The target was a universal stress protein, with this sequence: MDQEYQNILVPVDGSKESELALERAIFVAKRNGAHVDVLNVIDTRAMAYNFAGMSDGSIAYQLVDKSKEYLSKLLKTAKDKNDFDNMDIHIRLGNPKTIISFDFIHDHHNDMIMIGASGLSRMQRAVMGSVTSYVKRNAPVDVLVVRTAVDQ

Starting minibinder: DYNELVVVKLGKGKYKLDFYSEKYGVLITIDVDGEDDNVDMEITNLKPSEENFKKAFEVTNLEAKLMKKLAKGEITIEELKKEVEKWLEEN

In silico complex, binder last:
């Protein structure tokens, strides 16, 4: 039995390829007896438009609540579909590039990142998302990018 | 069943592997840099299925281990290709 990866980080953003990466990570984790950390990063730089007229943290609070609801559904699906519960969900606010590549891994000691080739952008397989490109280039652990050529 | 395996040296301790399997409908790319203990991998599923992913991950894991050894100078490109060909004959 190959026991190489024991603590897998899976960033998710609601995109199809990020959720495929999670399905693949669950398959690996079941095979290896490994743990999965599922991470949603709320990109505070992408919220610059929303801050232009905002005076409090109510938008960020709403985004966190939506993220909790989303990630809880992913946990339920993992349990119901795959009988897998060695999985924790996490939310961070900040720059997804640096949080995924450095900060989260420093805190949680993941030995692998499994990440979708593209994010919420509907650009096809010829385009790699800027977050994924940054993580692939900069993260200090093994990275597996998950891509599919099949449109769903 | 057509397969293709290309391994290229990109610099001191830096290598890229490209692997294609028609049988399993998969493209695999692996990058290593001997100054880092990390490997970057990409699996593209052309014919997605649970069995095809199992095989894609199995060979990716083998190739990643070999690429780490290659970057450290522990094996040659020829030795790496021989091991992958052995896997192909068995699968």
């Amino acid at each position: 039995m190959d026991q190489e990866y024991q603590n897998i980080l899976v960033p998710v953003d609601g995109s199809k390829e990020s959720e495929l990466a999670l399905e693949r990570a669950i398959f690996v984790a079941k095979r290896n007896g490994a743990h999965v950390d599922v991470l949603n990063v709320i990109d505070t730089r992408a919220m610059a438009y929303n801050f232009a007229g905002m005076s409090d943290g109510s938008i960020a609070y709403q985004l966190v609540d939506k993220s909790k609801e989303y990630l809880s559904k992913l946990l339920k699906t993992a349990k119901d579909k795959n009988d897998f519960d060695n999985m924790d969900i996490h939310i961070r606010l900040g720059n997804p590039k640096t949080i995924i590549s450095f900060d989260f891994i420093h805190d949680h000691h993941n030995d692998m990142i499994m990440i979708g080739a593209s994010g919420l952008s509907r650009m096809q397989r010829a385009v790699m998302g800027s977050v994924t490109s940054y993580v692939k280039r900069n993260a200090p652990v093994d990275v597996l990018v998950v891509r599919t050529a099949v449109d769903q | 069943d057509y397969n293709e395996l290309v391994v290229v040296k990109l610099g001191k301790g830096k290598y890229k592997l490209d692997f294609y399997s028609e049988k399993y409908g998969v493209l695999i790319t692996i990058d290593v840099d001997g100054e880092d203990d990390n490997v970057d991998m990409e699996i593209t599923n052309l014919k997605p299925s649970e069995e095809n992913f199992k095989k894609a991950f199995e060979v990716t894991n083998l190739e990643a281990k070999l690429m780490k050894k290659l970057a450290k100078g522990e094996i040659t490109i020829e030795e790496l290709k021989k091991e992958v060909e052995k896997w192909l004959e068995e699968n």

All structures and changes in binding described here were computed, and none was measured.

The first mutant, T44W, replaced a threonine on the binder's fourth strand that rested against the target's Arg147. It underperformed the starting design in silico. The complex could not be modelled reliably, so the contacts offered no explanation, and Thr44 stayed.

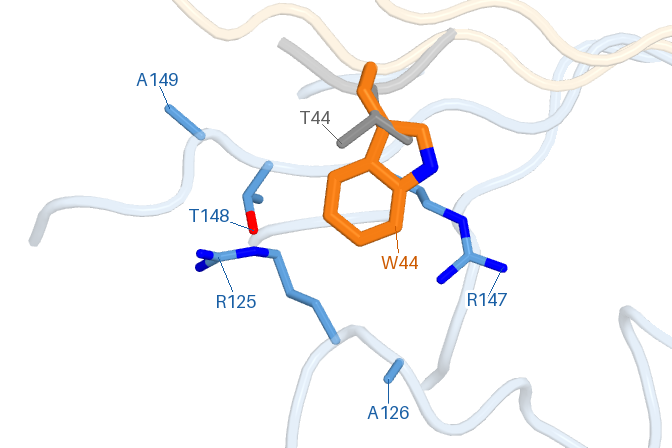
T44W beside target Arg147, Thr148 and Ala149, with the old side chain gray, the new one orange and target residues blue. The close-ups each come from a single predicted structure, whose polar contacts are dashed; the text goes by what most predictions agree on, which may be fewer bonds.

N45Q lengthened the next residue, whose backbone hydrogen-bonded to target Arg147, Thr148 and Ala149. Predicted affinity rose sharply. Gln45 kept the backbone pairing with Arg147 and Ala149 and added a hydrogen bond to target Arg24, probably because the extra methylene let its amide reach. Binder Phe53 and Phe57 also gained contacts with target Val28 and Tyr5, respectively. This became the working design.

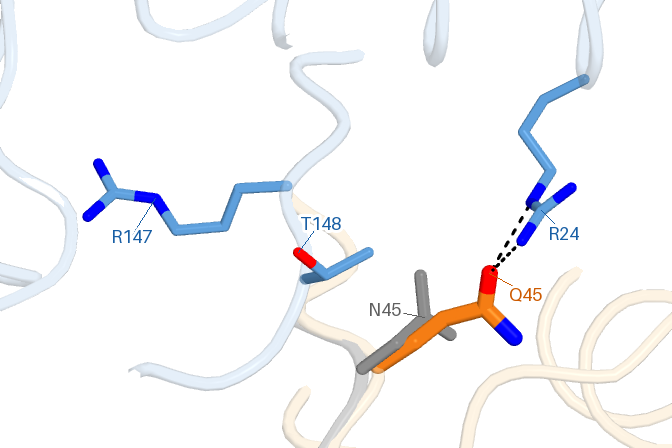
N45Q with target Arg24, Arg147 and Thr148.

On the binder's first helix, K54L replaced a lysine that touched target Phe27 and sat near the positive charge of Arg31. Computed binding went up greatly. Leu54 settled against target Phe27, Val28 and Arg31, so the replacement likely both relieved charge repulsion and covered a largely nonpolar patch. It was carried forward.

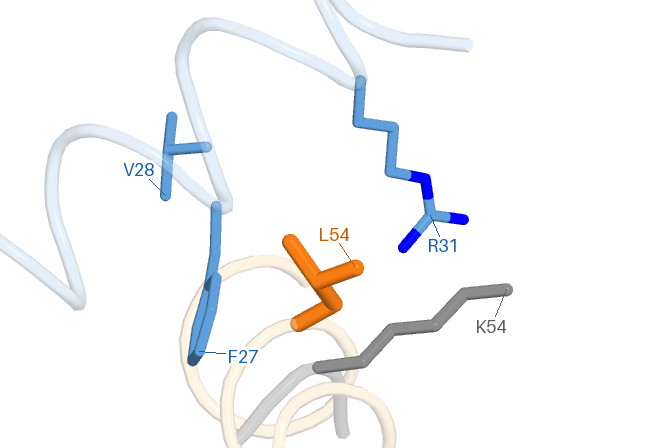
K54L with target Phe27, Val28 and Arg31.

T44I put isoleucine in place of the threonine lying against target Arg147. Predicted affinity fell steeply relative to the working design, and no dependable binding pose emerged. Both residues are beta-branched and suit strands, which suggested that the lost hydroxyl or added nonpolar bulk was responsible.

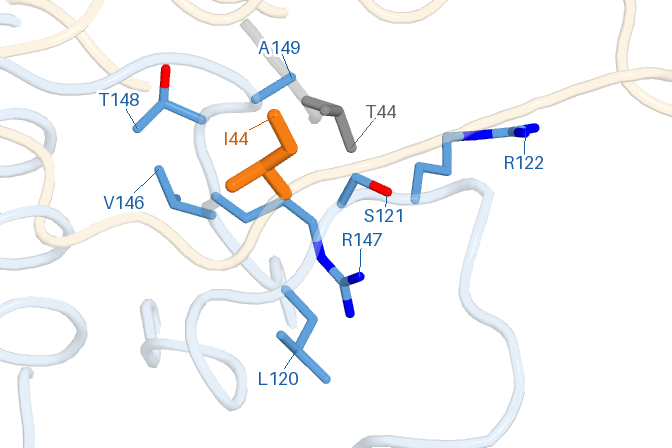
T44I laid onto the working design's pose, near target Arg122, Arg147 and Thr148.

I28Y changed a residue on the binder's third strand that had no consistent target contact. The replacement was expected to hurt binding. Tyr28 also stayed off the target, but binder Met41 lost target Asp142 and binder Phe53 lost target Val146, although binder Asn38 gained a hydrogen bond to the target's Val141 backbone. The larger ring may have shifted the binder's own packing.

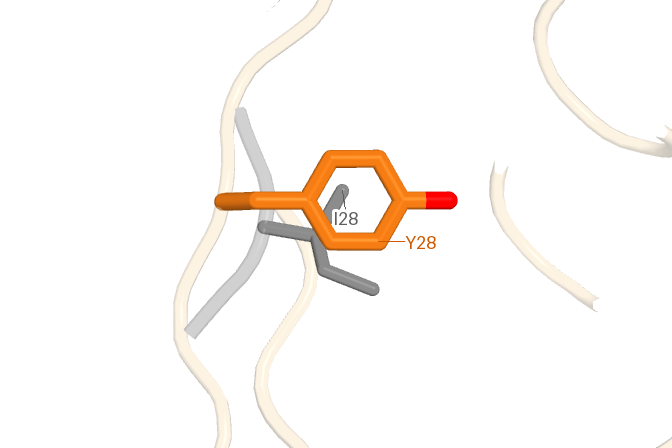
I28Y, with no target residue close enough to draw.

D18E lengthened an acidic side chain on the second strand, also without a steady partner on the target. Computed binding was essentially unchanged. Glu18 kept the charge and formed no lasting contact, so the working design retained Asp18.

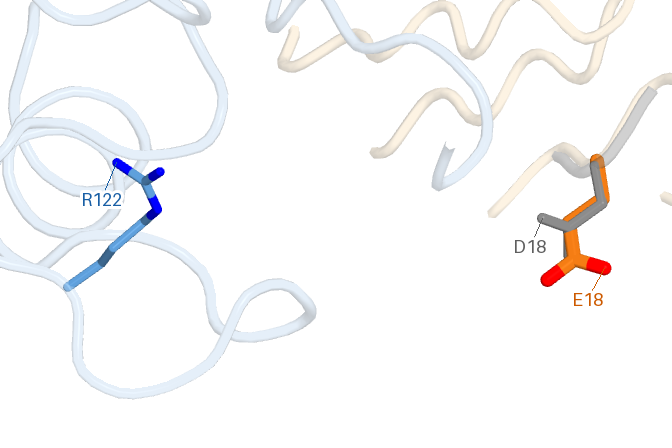
D18E with target Arg122.

T29K added a positive charge at a third-strand position that did not regularly touch the target. The mutant performed about as well as the working design in silico. The lysine found no stable partner either and was not kept.

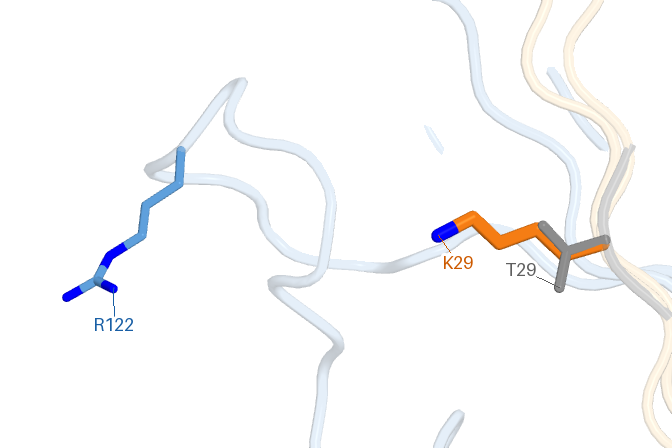
T29K with target Arg122.

In the first helix, E50Y replaced a glutamate that leaned on target Phe27. Predicted affinity fell. Tyr50 still touched Phe27, but binder Gln45 lost its backbone hydrogen bond to target Thr148, and binder Pro48 and Leu54 lost target Val150 and Val28, respectively. Accommodating a second aromatic ring there may have nudged the neighbouring contacts apart.

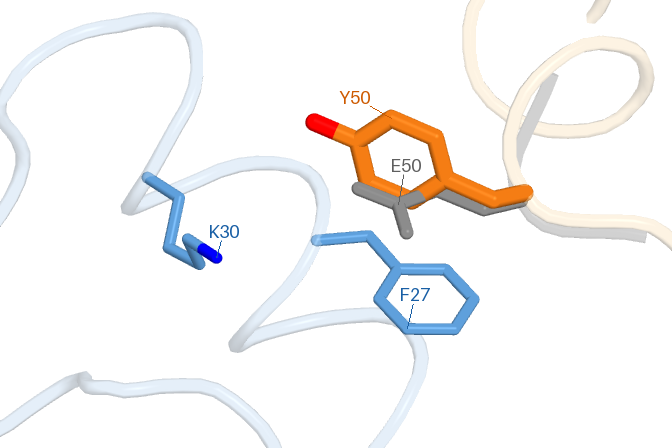
E50Y with target Phe27 and Lys30.

F57M exchanged a ring on the same helix, nestled among target Tyr5, Val28, Met112 and Leu144, for a flexible chain. Computed binding held roughly level. Met57 reached the same residues, though binder Leu54 slipped off target Val28. The site appeared to need hydrophobic bulk more than aromaticity. Phe57 remained in the working design.

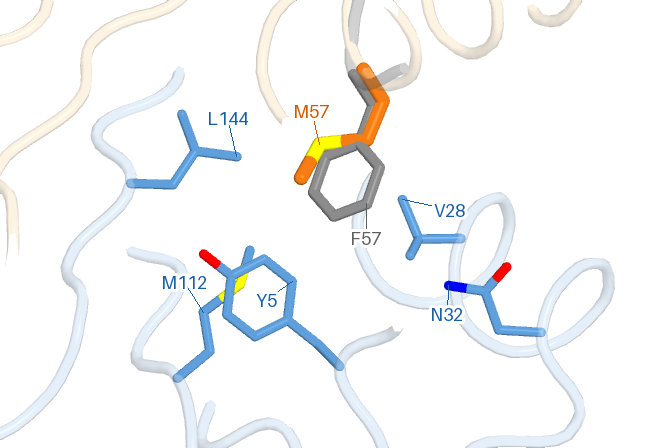
F57M among target Tyr5, Val28, Met112 and Leu144.

A helical turn away, F53D replaced the phenylalanine contacting target Arg24, Val28, Met114 and Val146. This mutant underperformed badly in silico and could not be placed on the target with confidence. Aspartate might in principle pair with Arg24, but removing the ring and putting a charge against a mostly hydrophobic surface probably cost far more.

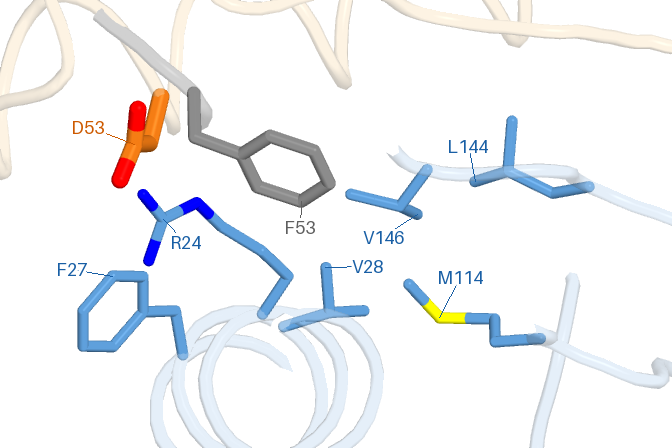
F53D laid onto the working design's pose, with target Arg24, Val28, Met114 and Val146.

I43Q altered a fourth-strand residue that lay against target Leu144 and paired with the backbone of Val145 and Arg147. Computed binding went down sharply. Gln43 preserved the backbone bonds but lost the Leu144 contact, and binder Met41, Pro48 and Phe53 lost target Asp142, Val150 and Met114, respectively. Strand pairing alone seemed insufficient without a nonpolar side chain to support it.

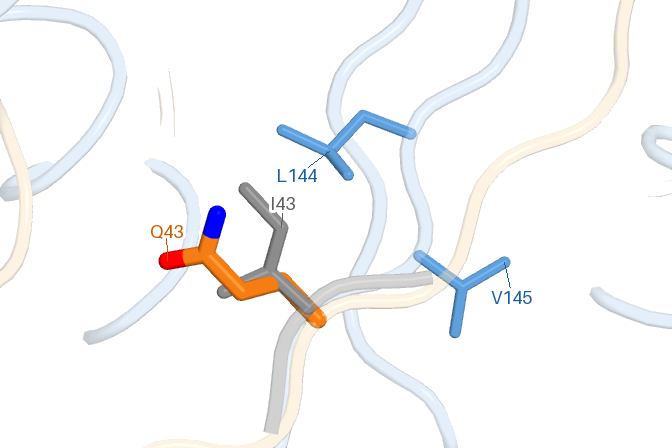
I43Q with target Leu144 and Val145.

Q45D introduced an acid where glutamine hydrogen-bonded to target Arg24 and touched Thr148. Predicted affinity hardly moved. Asp45 formed a salt bridge with Arg24 and kept the backbone bonds, while binder Thr44 picked up target Thr148. One way of engaging the arginine apparently substituted for the other, and Gln45 stayed.

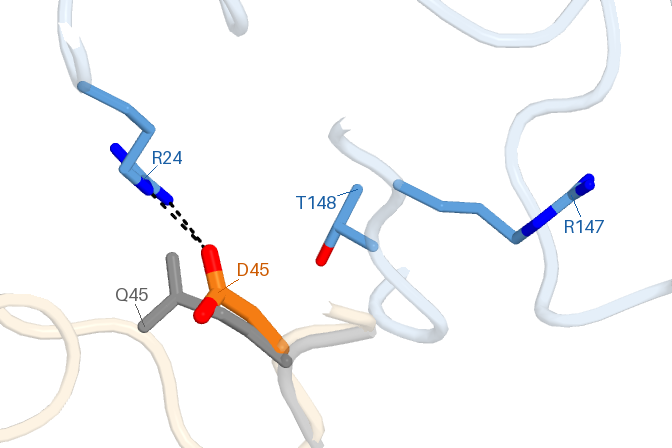
Q45D with target Arg24, Arg147 and Thr148.

At the beginning of the fourth strand, V39K replaced a valine that touched target Asp142 and hydrogen-bonded through its backbone to Asp142 and Val143. It was expected to hurt binding severely. No trustworthy model of the complex resulted, despite the prospect of a lysine-aspartate pair. Possibly the compact, beta-branched valine was needed to hold this end of the strand in shape.

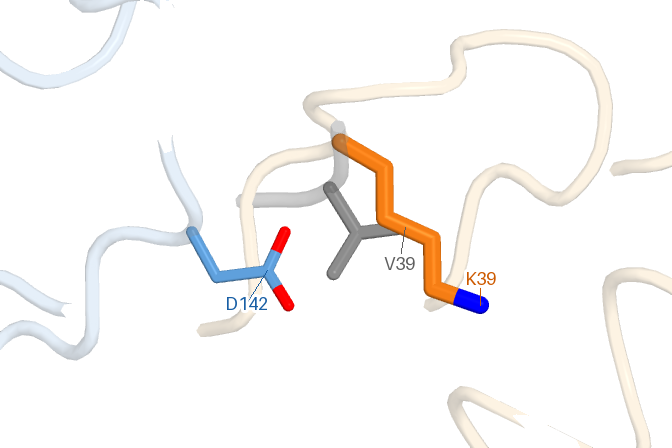
V39K with target Asp142.

I28V trimmed the third-strand isoleucine, which lay away from the target. The result in silico was a near tie, and Ile28 was retained. The valine made no steady target contact. Compared with tyrosine, a slightly smaller aliphatic residue was presumably easier for the binder's fold to accommodate.

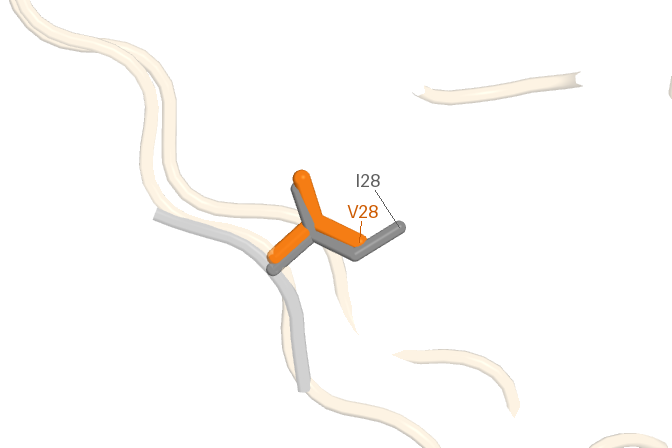
I28V, with no target residue near enough to show.

D40V replaced a fourth-strand aspartate that rested on target Lys136. The mutant outperformed the working design in silico. Val40 still touched Lys136, while binder Asn38 gained a hydrogen bond to the backbone of target Val141 and lost contact with Asp142. The aspartate had shown no salt bridge to the lysine, so valine probably gave up little while favoring strand geometry and suiting the lysine's aliphatic stem. Val40 joined the working design.

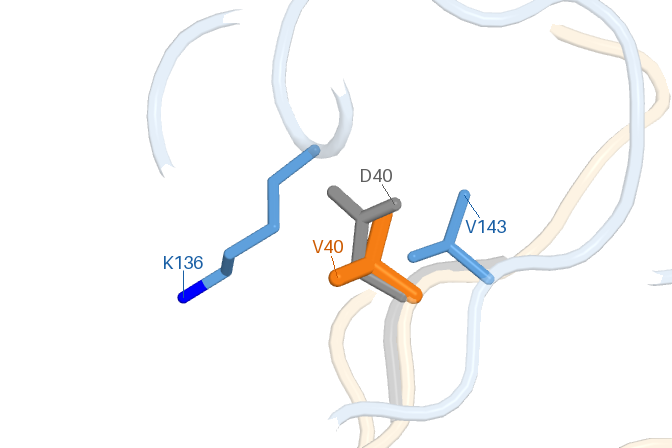
D40V with target Lys136 and Val143.

On that background, T44D placed a negative charge where threonine met target Arg147. Computed binding stayed about the same. Asp44 touched Arg147 without forming a salt bridge and hydrogen-bonded to the backbone of target Ala149, and binder Lys65 gained contact with target Asp2. Together with the tryptophan and isoleucine mutants, this suggested a preference for small polar residues here. Thr44 was kept.

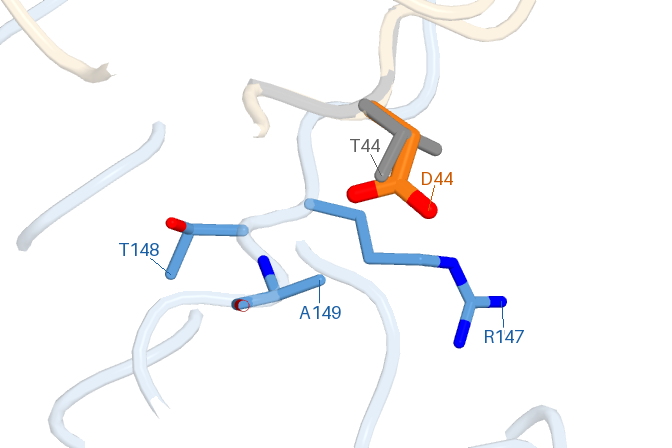
T44D with target Arg147, Thr148 and Ala149.

Q45D was then tried with Val40 present, again replacing the glutamine that engaged target Arg24 and Thr148. It was expected neither to help nor to hurt appreciably. The Arg24 salt bridge reappeared, as did the contact between binder Thr44 and target Thr148, while binder Phe53 lost target Val146. The exchange again looked even, and glutamine remained.

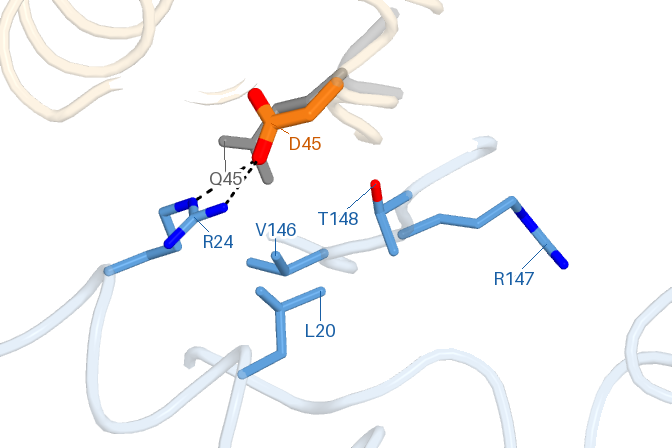
Q45D in the Val40 background, with target Leu20, Arg24, Arg147 and Thr148.

I43W enlarged the strand residue that sat against target Leu144. Predicted affinity fell a long way. Trp43 kept that contact and the backbone pairing, but binder Phe53 left target Met114 and Val146 and met Phe27, and binder Leu54 lost target Val28. The indole likely crowded the helix out of position. Given the glutamine result, both size and hydrophobicity seemed to matter here.

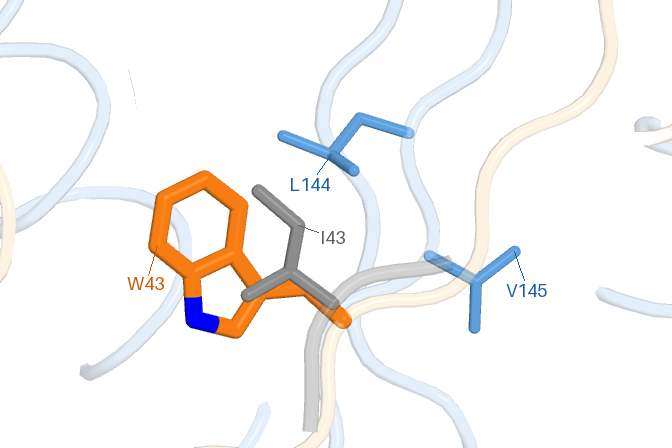
I43W with target Leu144 and Val145.

The best design overall carried N45Q/K54L/D40V. It far outperformed the start in silico, with a confidently modelled interface.

Its sequence: DYNELVVVKLGKGKYKLDFYSEKYGVLITIDVDGEDDNVVMEITQLKPSEENFLKAFEVTNLEAKLMKKLAKGEITIEELKKEVEKWLEEN

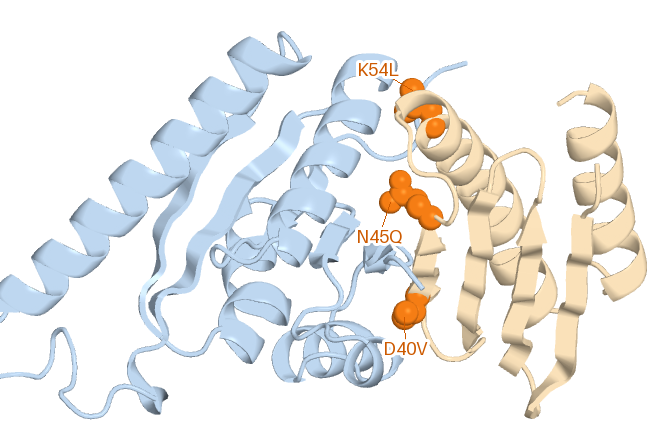
The whole final complex, with the target pale blue, the binder pale orange and the N45Q/K54L/D40V side chains as orange spheres.

For this target, the predictions favored a binder strand, residues 39 to 45, hydrogen-bonded along target Asp142 to Ala149, with binder Asn38 securing the adjoining target loop. Along that strand they favored valine at 39 and 40, medium-sized hydrophobic residues (Met41 and Ile43) against target Leu144, a small polar residue at 44, and glutamine or aspartate at 45 to engage target Arg24. On the binder's helix they favored nonpolar side chains: Phe53 against target Val28, Met114 and Val146, Leu54 beside target Phe27 and Arg31, and phenylalanine or methionine at 57. Binder Glu42, Lys65 and Lys68 made modelled salt bridges to target Arg147, Glu4 and Asp142, respectively, though these positions, like 38 and 41, were never varied.

The predictions disfavored lysine at binder positions 39 and 54, aspartate at 53, a polar or oversized residue at 43, larger hydrophobic residues at 44, and tyrosine at 28 or 50.